# Designing a minibinder against MOB kinase activator-like 1A

The surface that the binder covered on MOB kinase activator-like 1A had two parts. One was a face built from helices, with hydrophobic side chains set among polar and charged ones, running out into the C-terminal tail. The other was a short strand with its neighbouring loops. The binder had 66 residues. All structures and effects described here were computed, and none was confirmed by experiment.

Target sequence: MSLFGLGRNQKTFRPKKSAPSGSKGAQLRKHIDATLGSGNLREAVRLPPGEDANEWLAVNTVDFFNQVNLLYGTLTEFCTPDNCPTMTAGPKYEYRWADGVQIKKPIEVSAPKYVEYLMDWIETQLDDETLFPQRLGAPFPQNFKDVVKTIFKRLFRVYAHIYHSHFQKIVSLKEEAHLNTCFKHFILFTHEFGLIDKKELAPLQELIESIISPY

Starting binder: PLSDREQLYRILMSFFGGNPTPEQYERIERMLDRWDERYGDDDSSSSSKLEPLGDDDDNADVYVRQ

Predicted structure:
Amino acid sequence: MSLFGLGRNQKTFRPKKSAPSGSKGAQLRKHIDATLGSGNLREAVRLPPGEDANEWLAVNTVDFFNQVNLLYGTLTEFCTPDNCPTMTAGPKYEYRWADGVQIKKPIEVSAPKYVEYLMDWIETQLDDETLFPQRLGAPFPQNFKDVVKTIFKRLFRVYAHIYHSHFQKIVSLKEEAHLNTCFKHFILFTHEFGLIDKKELAPLQELIESIISPY
Amino acid sequence: PLSDREQLYRILMSFFGGNPTPEQYERIERMLDRWDERYGDDDSSSSSKLEPLGDDDDNADVYVRQ
Repeated sequence: MSLFGLGRNQKTFRPKKSAPSGSKGAQLRKHIDATLGSGNLREAVRLPPGEDANEWLAVNTVDFFNQVNLLYGTLTEFCTPDNCPTMTAGPKYEYRWADGVQIKKPIEVSAPKYVEYLMDWIETQLDDETLFPQRLGAPFPQNFKDVVKTIFKRLFRVYAHIYHSHFQKIVSLKEEAHLNTCFKHFILFTHEFGLIDKKELAPLQELIESIISPY
Repeated sequence: PLSDREQLYRILMSFFGGNPTPEQYERIERMLDRWDERYGDDDSSSSSKLEPLGDDDDNADVYVRQ
């Protein structure tokens, strides 16, 4: 199982740095690595006994951001304003961009522009010490789970766009097994912690049912 | 271009490595049939309008056709 291919950075697709050595984030990273080596994704997403839930959410948010960033980075030559002039998930769903700060009223943008805005916005969140503290003992904000939920629902939209608009390209690149594994991990994690509302998941409901309820 | 049903079929097949068990084939068929019931019973003349997802008509960031 190979989960790491971090060598192909674009301007908008920069992996978040690892937590400092000796931090809680670094300790939790070692746990993640050990449980992923077992091949049991359902075990890998569970909160380790005795650990803080917000620390667990923070470490995994960075990981899932990096996974989506890398996956989309392989598609930037094929996901263009010409063939994806709006951000969609199939024929029935359209996404419009707002960050609540610079762009308060949602705007229609192409898929590549949407992902550019999204990845920049997430990186800003992850770099904000008041939201994702790196110092030992610094508290998370009271609304931390809401911050995480907004990040995850928006990352889901990238997966939904890839599956609906770019799956044939993924197959041609022989990346479908990697995409599927990343998405399974993402769905199992978000389901474990209740991070994405059911109505947001509708564009991939059938695929998600196959992951959560394999029987 | 593939139909939506054919695309979903290929996605579901890829999840099983292209070698579903007979039980998994039956499950795939039920999922495809559910997809057709949800989208394939389209009285298509009536609905191309995007509607906001949720109650905030002016500030929605997700829109749904139908």

In the starting model, the binder's first helix lay against target residues Y163, F167, N180 and L207, and its second helix ran past target E206 and S210 toward the tail. Near its C-terminus, the binder paired through its backbone with target residues K92 to R96. Each trial was made on the best design so far and compared with it.

## Trial 1: M31Q

M31Q left the ranking about unchanged and was not kept. In the binder's second helix, M31 had rested against target S210, whereas the glutamine leaned on target E206. Nearby, binder W35 gained contact with E206, and binder R38 formed a hydrogen bond to the backbone of target A202. Glutamine is about as long as methionine but polar, and this fairly polar stretch of the target seemed to accept either.

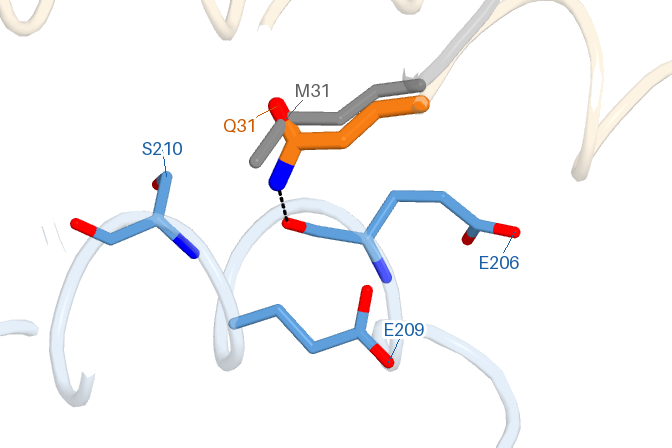
M31Q beside target E206, E209 and S210, with the old side chain gray, the new one orange and the target's residues blue, as in all the close-ups. Throughout, dashed lines are the polar contacts of just the one model drawn; only those that persist from model to model count as bonds in the text.

## Trial 2: F15G

F15G was expected to hurt, and it was dropped. From the binder's first helix, F15 had reached target Y163, N180, K184, L207 and I211, filling a largely hydrophobic site. The glycine variant could not be placed reliably on the target. Losing the ring probably left that site empty, and glycine's flexibility may also have weakened the helix.

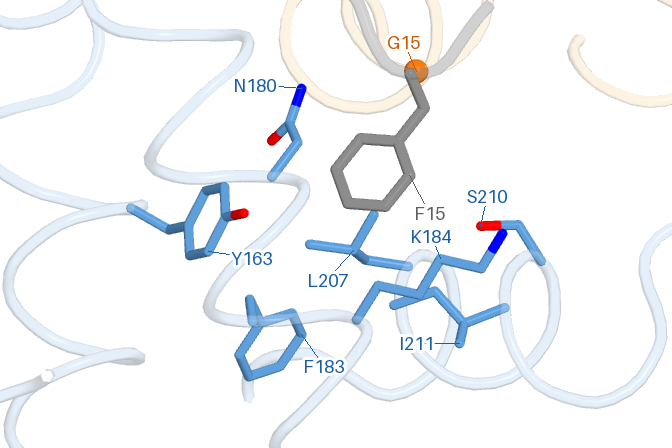
F15G among target Y163, N180, K184, L207 and I211.

## Trial 3: S14P

With S14P, the binder was less likely to bind, by the model, so the serine stayed. This residue of the first helix had hydrogen-bonded to target N180 through both its backbone and its side chain. No dependable arrangement emerged for the variant. Proline has neither a hydroxyl nor a backbone NH, and it tends to bend helices, so lost bonding and distorted geometry were both plausible causes.

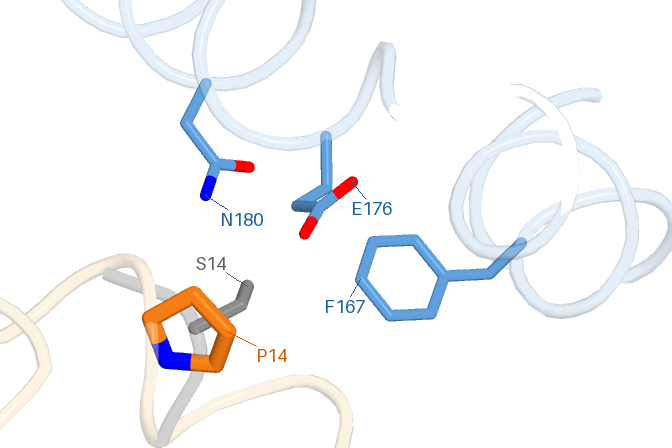
S14P near target F167, E176 and N180, with the variant laid onto the earlier design's pose.

## Trial 4: R10W

R10W was expected neither to help nor to hurt, and was set aside. R10, in the binder's first helix, had only grazed target F167 and V171, and the tryptophan merely brushed F167. Elsewhere, binder W35 and R38 picked up contacts with target E206 and Q205 respectively, while binder F15 lost touch with target K184. The large ring apparently sat too far out to bury much surface.

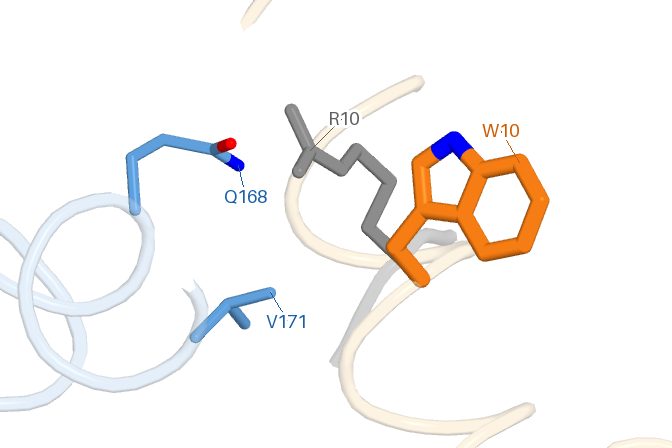
R10W near target Q168 and V171.

## Trial 5: N59Q

The N59Q variant ranked level with the best design so far and did not replace it. N59 lay in a binder loop, just within reach of target K105 and P106. Glutamine kept those faint contacts and also skimmed target K104. Extending the same amide by a carbon probably changed little at the rim of the interface.

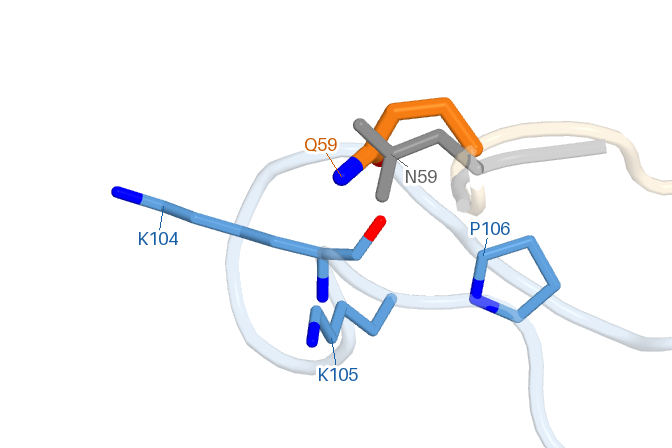
N59Q beside target K104, K105 and P106.

## Trial 6: I11S

I11S ranked worse and was discarded. I11 sat one turn from F15 in the binder's first helix, nestled against target Y163, F167 and L207. With serine there, the position of the binder became uncertain. A small hydroxyl-bearing side chain is a poor partner for aromatic rings and a leucine, which suggested that this patch needed nonpolar bulk.

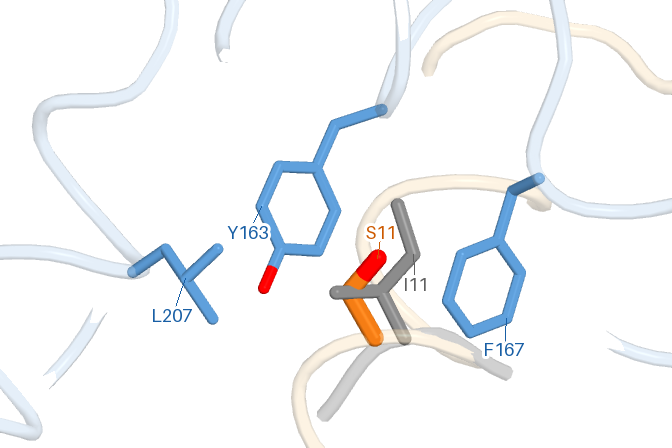
I11S against target Y163, F167 and L207.

## Trial 7: D61N

By the model, D61N made binding less likely, and the aspartate was retained. D61, in the loop leading into the binder's second strand, had paired backbone to backbone with target R96, touched target P106 and formed a salt bridge with target R157. The variant yielded no trustworthy complex. Asparagine has nearly the same shape and can make the same backbone bonds, so the missing negative charge opposite R157 was the likeliest explanation.

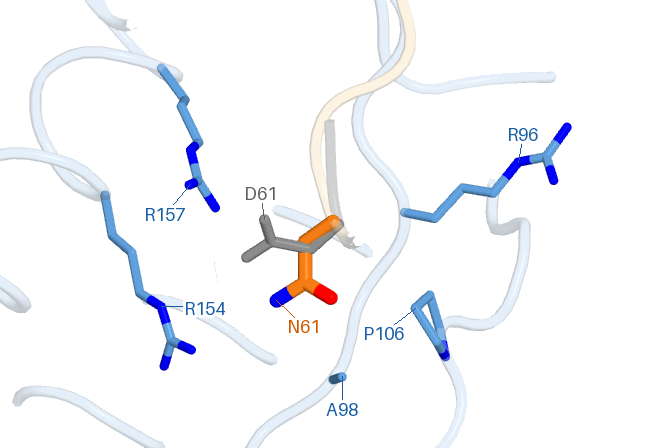
D61N with target R96, P106, R154 and R157.

## Trial 8: V64D

V64D was expected to hurt and went no further. V64, in the binder's second strand, had lain against the ring of target Y93, and the aspartate variant had no well-defined placement. Valine is nonpolar and branched close to the backbone, which suits a strand. Aspartate is charged and a poor strand former, so both the ring contact and the strand pairing may have suffered.

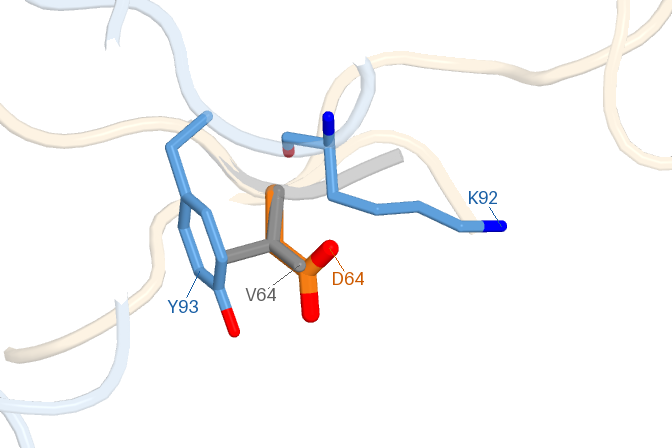
V64D next to target K92 and Y93.

## Trial 9: L8K

L8K made binding no more or less likely, by the model, and the leucine stayed. In the binder's first helix, L8 had touched target E206, while the lysine lay against target F167. A positive charge might have been expected to pair with E206, but no salt bridge appeared. The position seemed tolerant, perhaps because lysine's carbon chain could stand in for leucine.

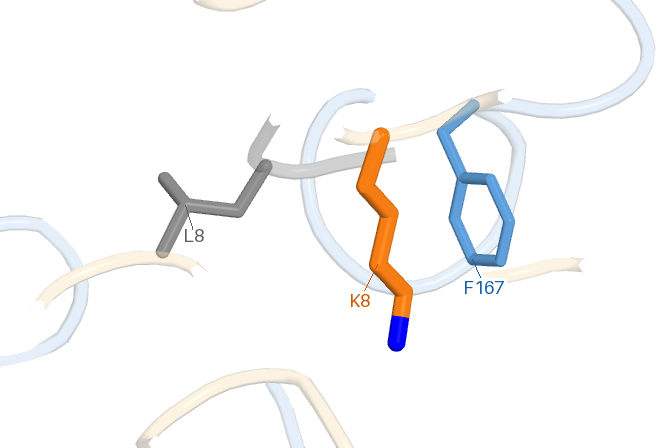
L8K near target F167, with the old binder laid onto the new pose.

## Trial 10: R65N

The design carrying R65N ranked worse and was not taken forward. R65, in the binder's second strand, had hydrogen-bonded to the backbone of target P91, paired its own backbone with target K92 and rested along that residue. The variant's placement was too uncertain to interpret. Asparagine was plausibly too short to reproduce arginine's side-chain contacts, and it is also less at home in a strand.

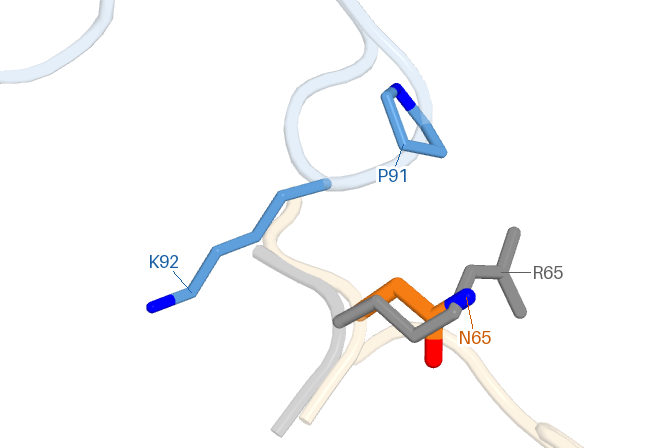
R65N beside target P91 and K92.

## Trial 11: V64Q

V64Q left the binder less likely to bind, by the model, so valine remained. As with aspartate, the contact between this strand position and target Y93 gave way to a complex that could not be modelled with confidence. Glutamine is neutral, so charge alone could not explain both results. Together they suggested that Y93 favored a compact, nonpolar neighbour.

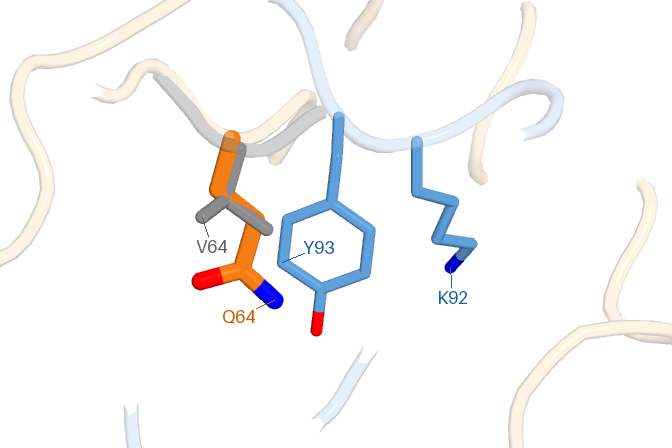
V64Q next to target K92 and Y93.

## Trial 12: Q7N

Q7N ranked better, and the variant became the best design so far. Near the start of the binder's first helix, Q7 had hydrogen-bonded to the backbone of target Y163 and H164. Asparagine kept only the bond to Y163. Meanwhile binder L2 met target Q168, binder W35 met target E206, and binder R38 bonded to the backbone of target A202, although binder F15 lost target K184.

The shorter amide may have let the helices settle more favorably. That inference was tentative, because the same W35 and R38 contacts had appeared with M31Q to no benefit.

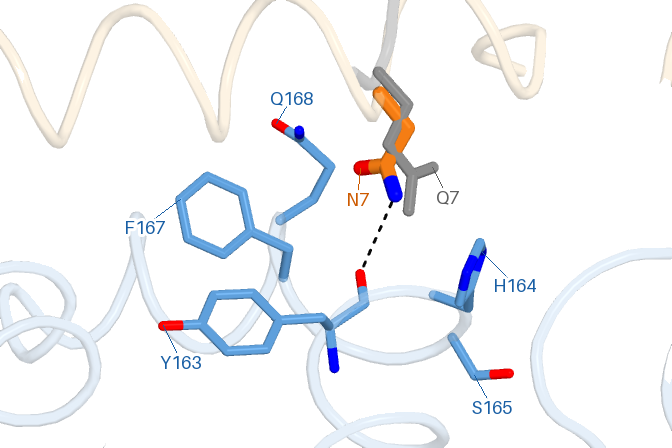
Q7N near target Y163, H164, F167 and Q168.

## Trial 13: V62H

V62H was expected to hurt, and the Q7N design stood. V62, in the binder's second strand, had leaned on target Y95. Histidine kept that contact, reached target Y93 and E200, and formed a hydrogen bond to E200. These added contacts did not account for the poorer ranking. Possibly the larger, polar ring was costly to bury, or suited the strand less well than valine.

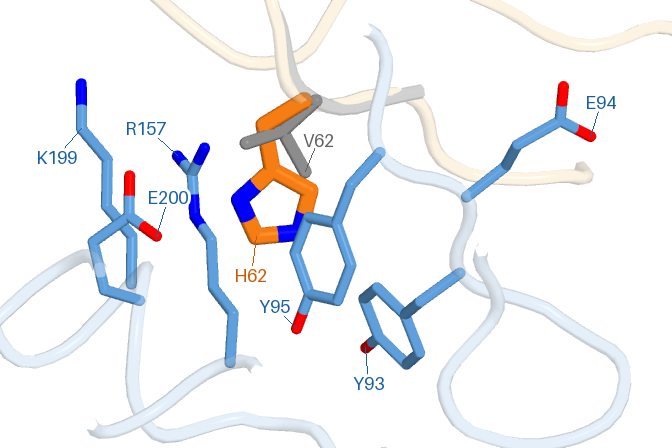
V62H among target Y93, Y95 and E200.

## Trial 14: W35F

With W35F added, the binder was more likely to bind, by the model, and the edit was carried forward. In the binder's second helix, W35 had touched target P91 and E206, while phenylalanine touched only E206. A smaller ring might have fitted more easily beside the carbon chain of that glutamate, but the contacts offered no clear reason for the gain.

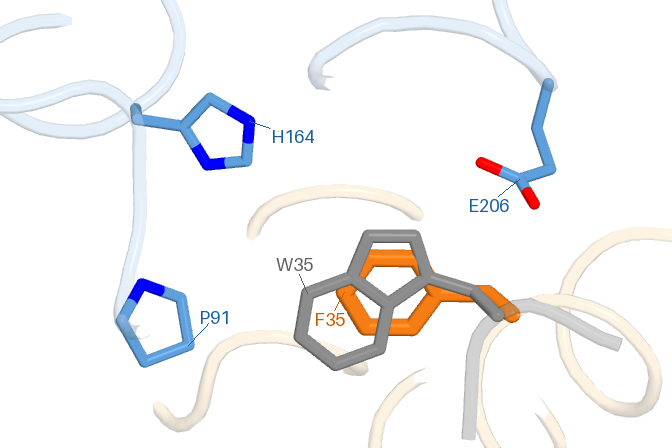
W35F with target P91, H164 and E206.

## Trial 15: F16Q

F16Q was expected to help, and it joined Q7N and W35F in the best design so far. The position lay in the loop after the binder's first helix, and neither residue touched the target consistently. Binder S14, however, regained its backbone hydrogen bond to target N180, which had lapsed since the starting model. The effect was presumably indirect: a polar residue may have suited the loop better and helped position the end of the helix.

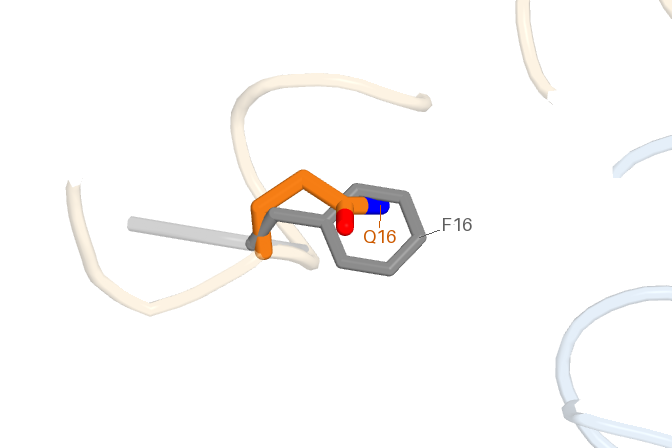
F16Q, with no target residue close enough to be drawn.

## Trial 16: R27K

R27K ranked about the same and was not adopted. By this stage R27, in the binder's second helix, hydrogen-bonded to the backbone of target S213 and P214 and lay against target P214 and Y215. Lysine made only glancing contact with S213 and Y215. Since the ranking held, arginine's bonds to the tail seemed to contribute little, perhaps because water competes well for such groups.

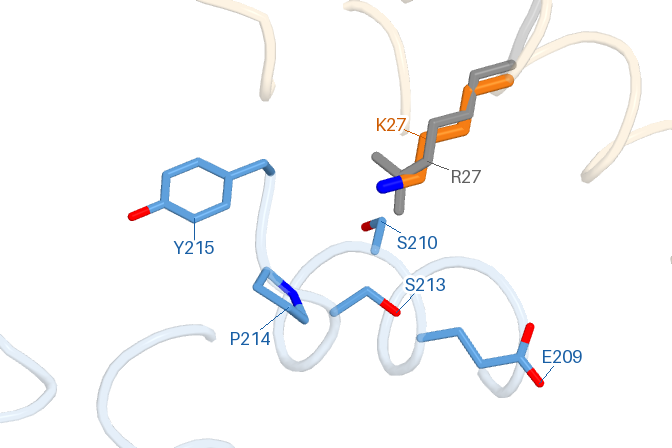
R27K near target S213, P214 and Y215.

## Trial 17: R27Y, M31L and F35Y

R27Y, M31L and F35Y together ranked better, and all were kept. They lay on successive turns of the binder's second helix. Y27 retained contact with target P214 and Y215 and a hydrogen bond to the backbone of target S213. It lost arginine's bond to P214 but reached target S210. M31 had by then touched target E206, E209 and S210, whereas L31 touched only E209. Y35 rested on target E206 as F35 had, and binder E23 gained contact with target Y215.

A tyrosine ring can offer a broad surface to proline and aromatic partners, and leucine suits a helix. Because the edits came together, this trial could not assign the gain to any one of them.

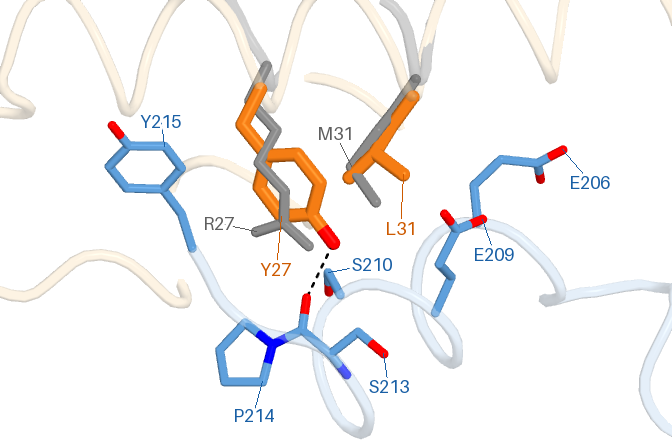
R27Y and M31L along target E206, E209, S210, S213, P214 and Y215.

## Trial 18: Y35F

Y35F ranked far worse, so the tyrosine was kept. Both rings lay against target E206, and the contact changes arose in and near the binder's first helix. Binder L2 lost target Q168, binder D4 lost target P91, and binder N7 lost its hydrogen bond to the backbone of target Y163. Binder N7 and R10 instead met target F167, with R10 also reaching target V171.

This reversal isolated the hydroxyl of Y35, which mattered greatly to the prediction when Y27 and L31 were present. No hydrogen bond from it to the target was seen, so it may have acted by holding the binder's helices in position. Phenylalanine had outranked tryptophan here earlier, but in a different sequence and against a bulkier alternative.

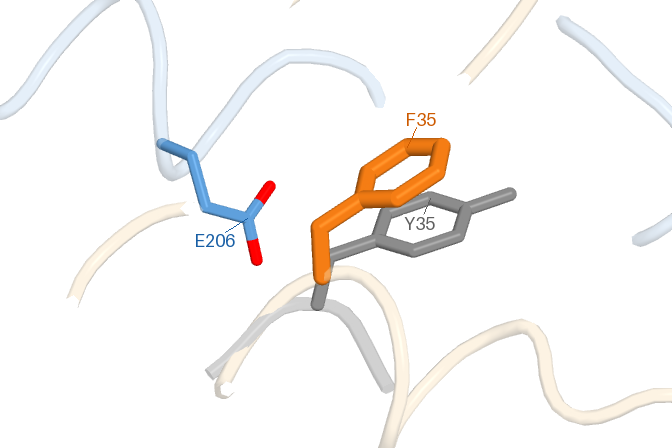
Y35F beside target E206.

## The final design

The best design overall came from trial 17. It differed from the start by Q7N, F16Q, R27Y, M31L and W35Y, ranked far better, and had a confidently predicted interface.

Final binder: PLSDRENLYRILMSFQGGNPTPEQYEYIERLLDRYDERYGDDDSSSSSKLEPLGDDDDNADVYVRQ

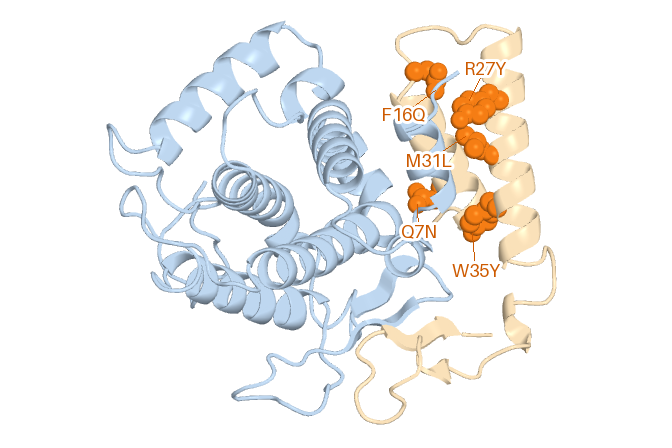
The whole final complex, with the target pale blue, the binder pale orange and the side chains that differ from the start as orange spheres.

## What this target wants from a binder

On the helical face, the predictions favored substantial nonpolar side chains at binder positions 11 and 15, covering target Y163, F167, L207 and I211. They favored a serine at 14 bonding to target N180 and a short amide at 7 bonding to the backbone of target Y163. In the following loop, glutamine at 16 was preferred to phenylalanine.

Along the second helix, the favored combination was binder Y27 against the target's tail, L31 against target E209 and Y35 against target E206. Binder R34 and R38 also formed modelled salt bridges with E209 and E206 respectively, though neither was tested.

At the strand, the predictions favored a negative charge at binder position 61 facing target R157, valines at 62 and 64 against target Y95 and Y93, and an arginine at 65 reaching the backbone of target P91.

The changes to avoid, by the model, were stripping nonpolar bulk from binder positions 11 or 15, placing proline at 14, neutralizing 61, putting polar side chains at 62 or 64, shortening 65 to asparagine, and removing the hydroxyl of Y35 from the final combination.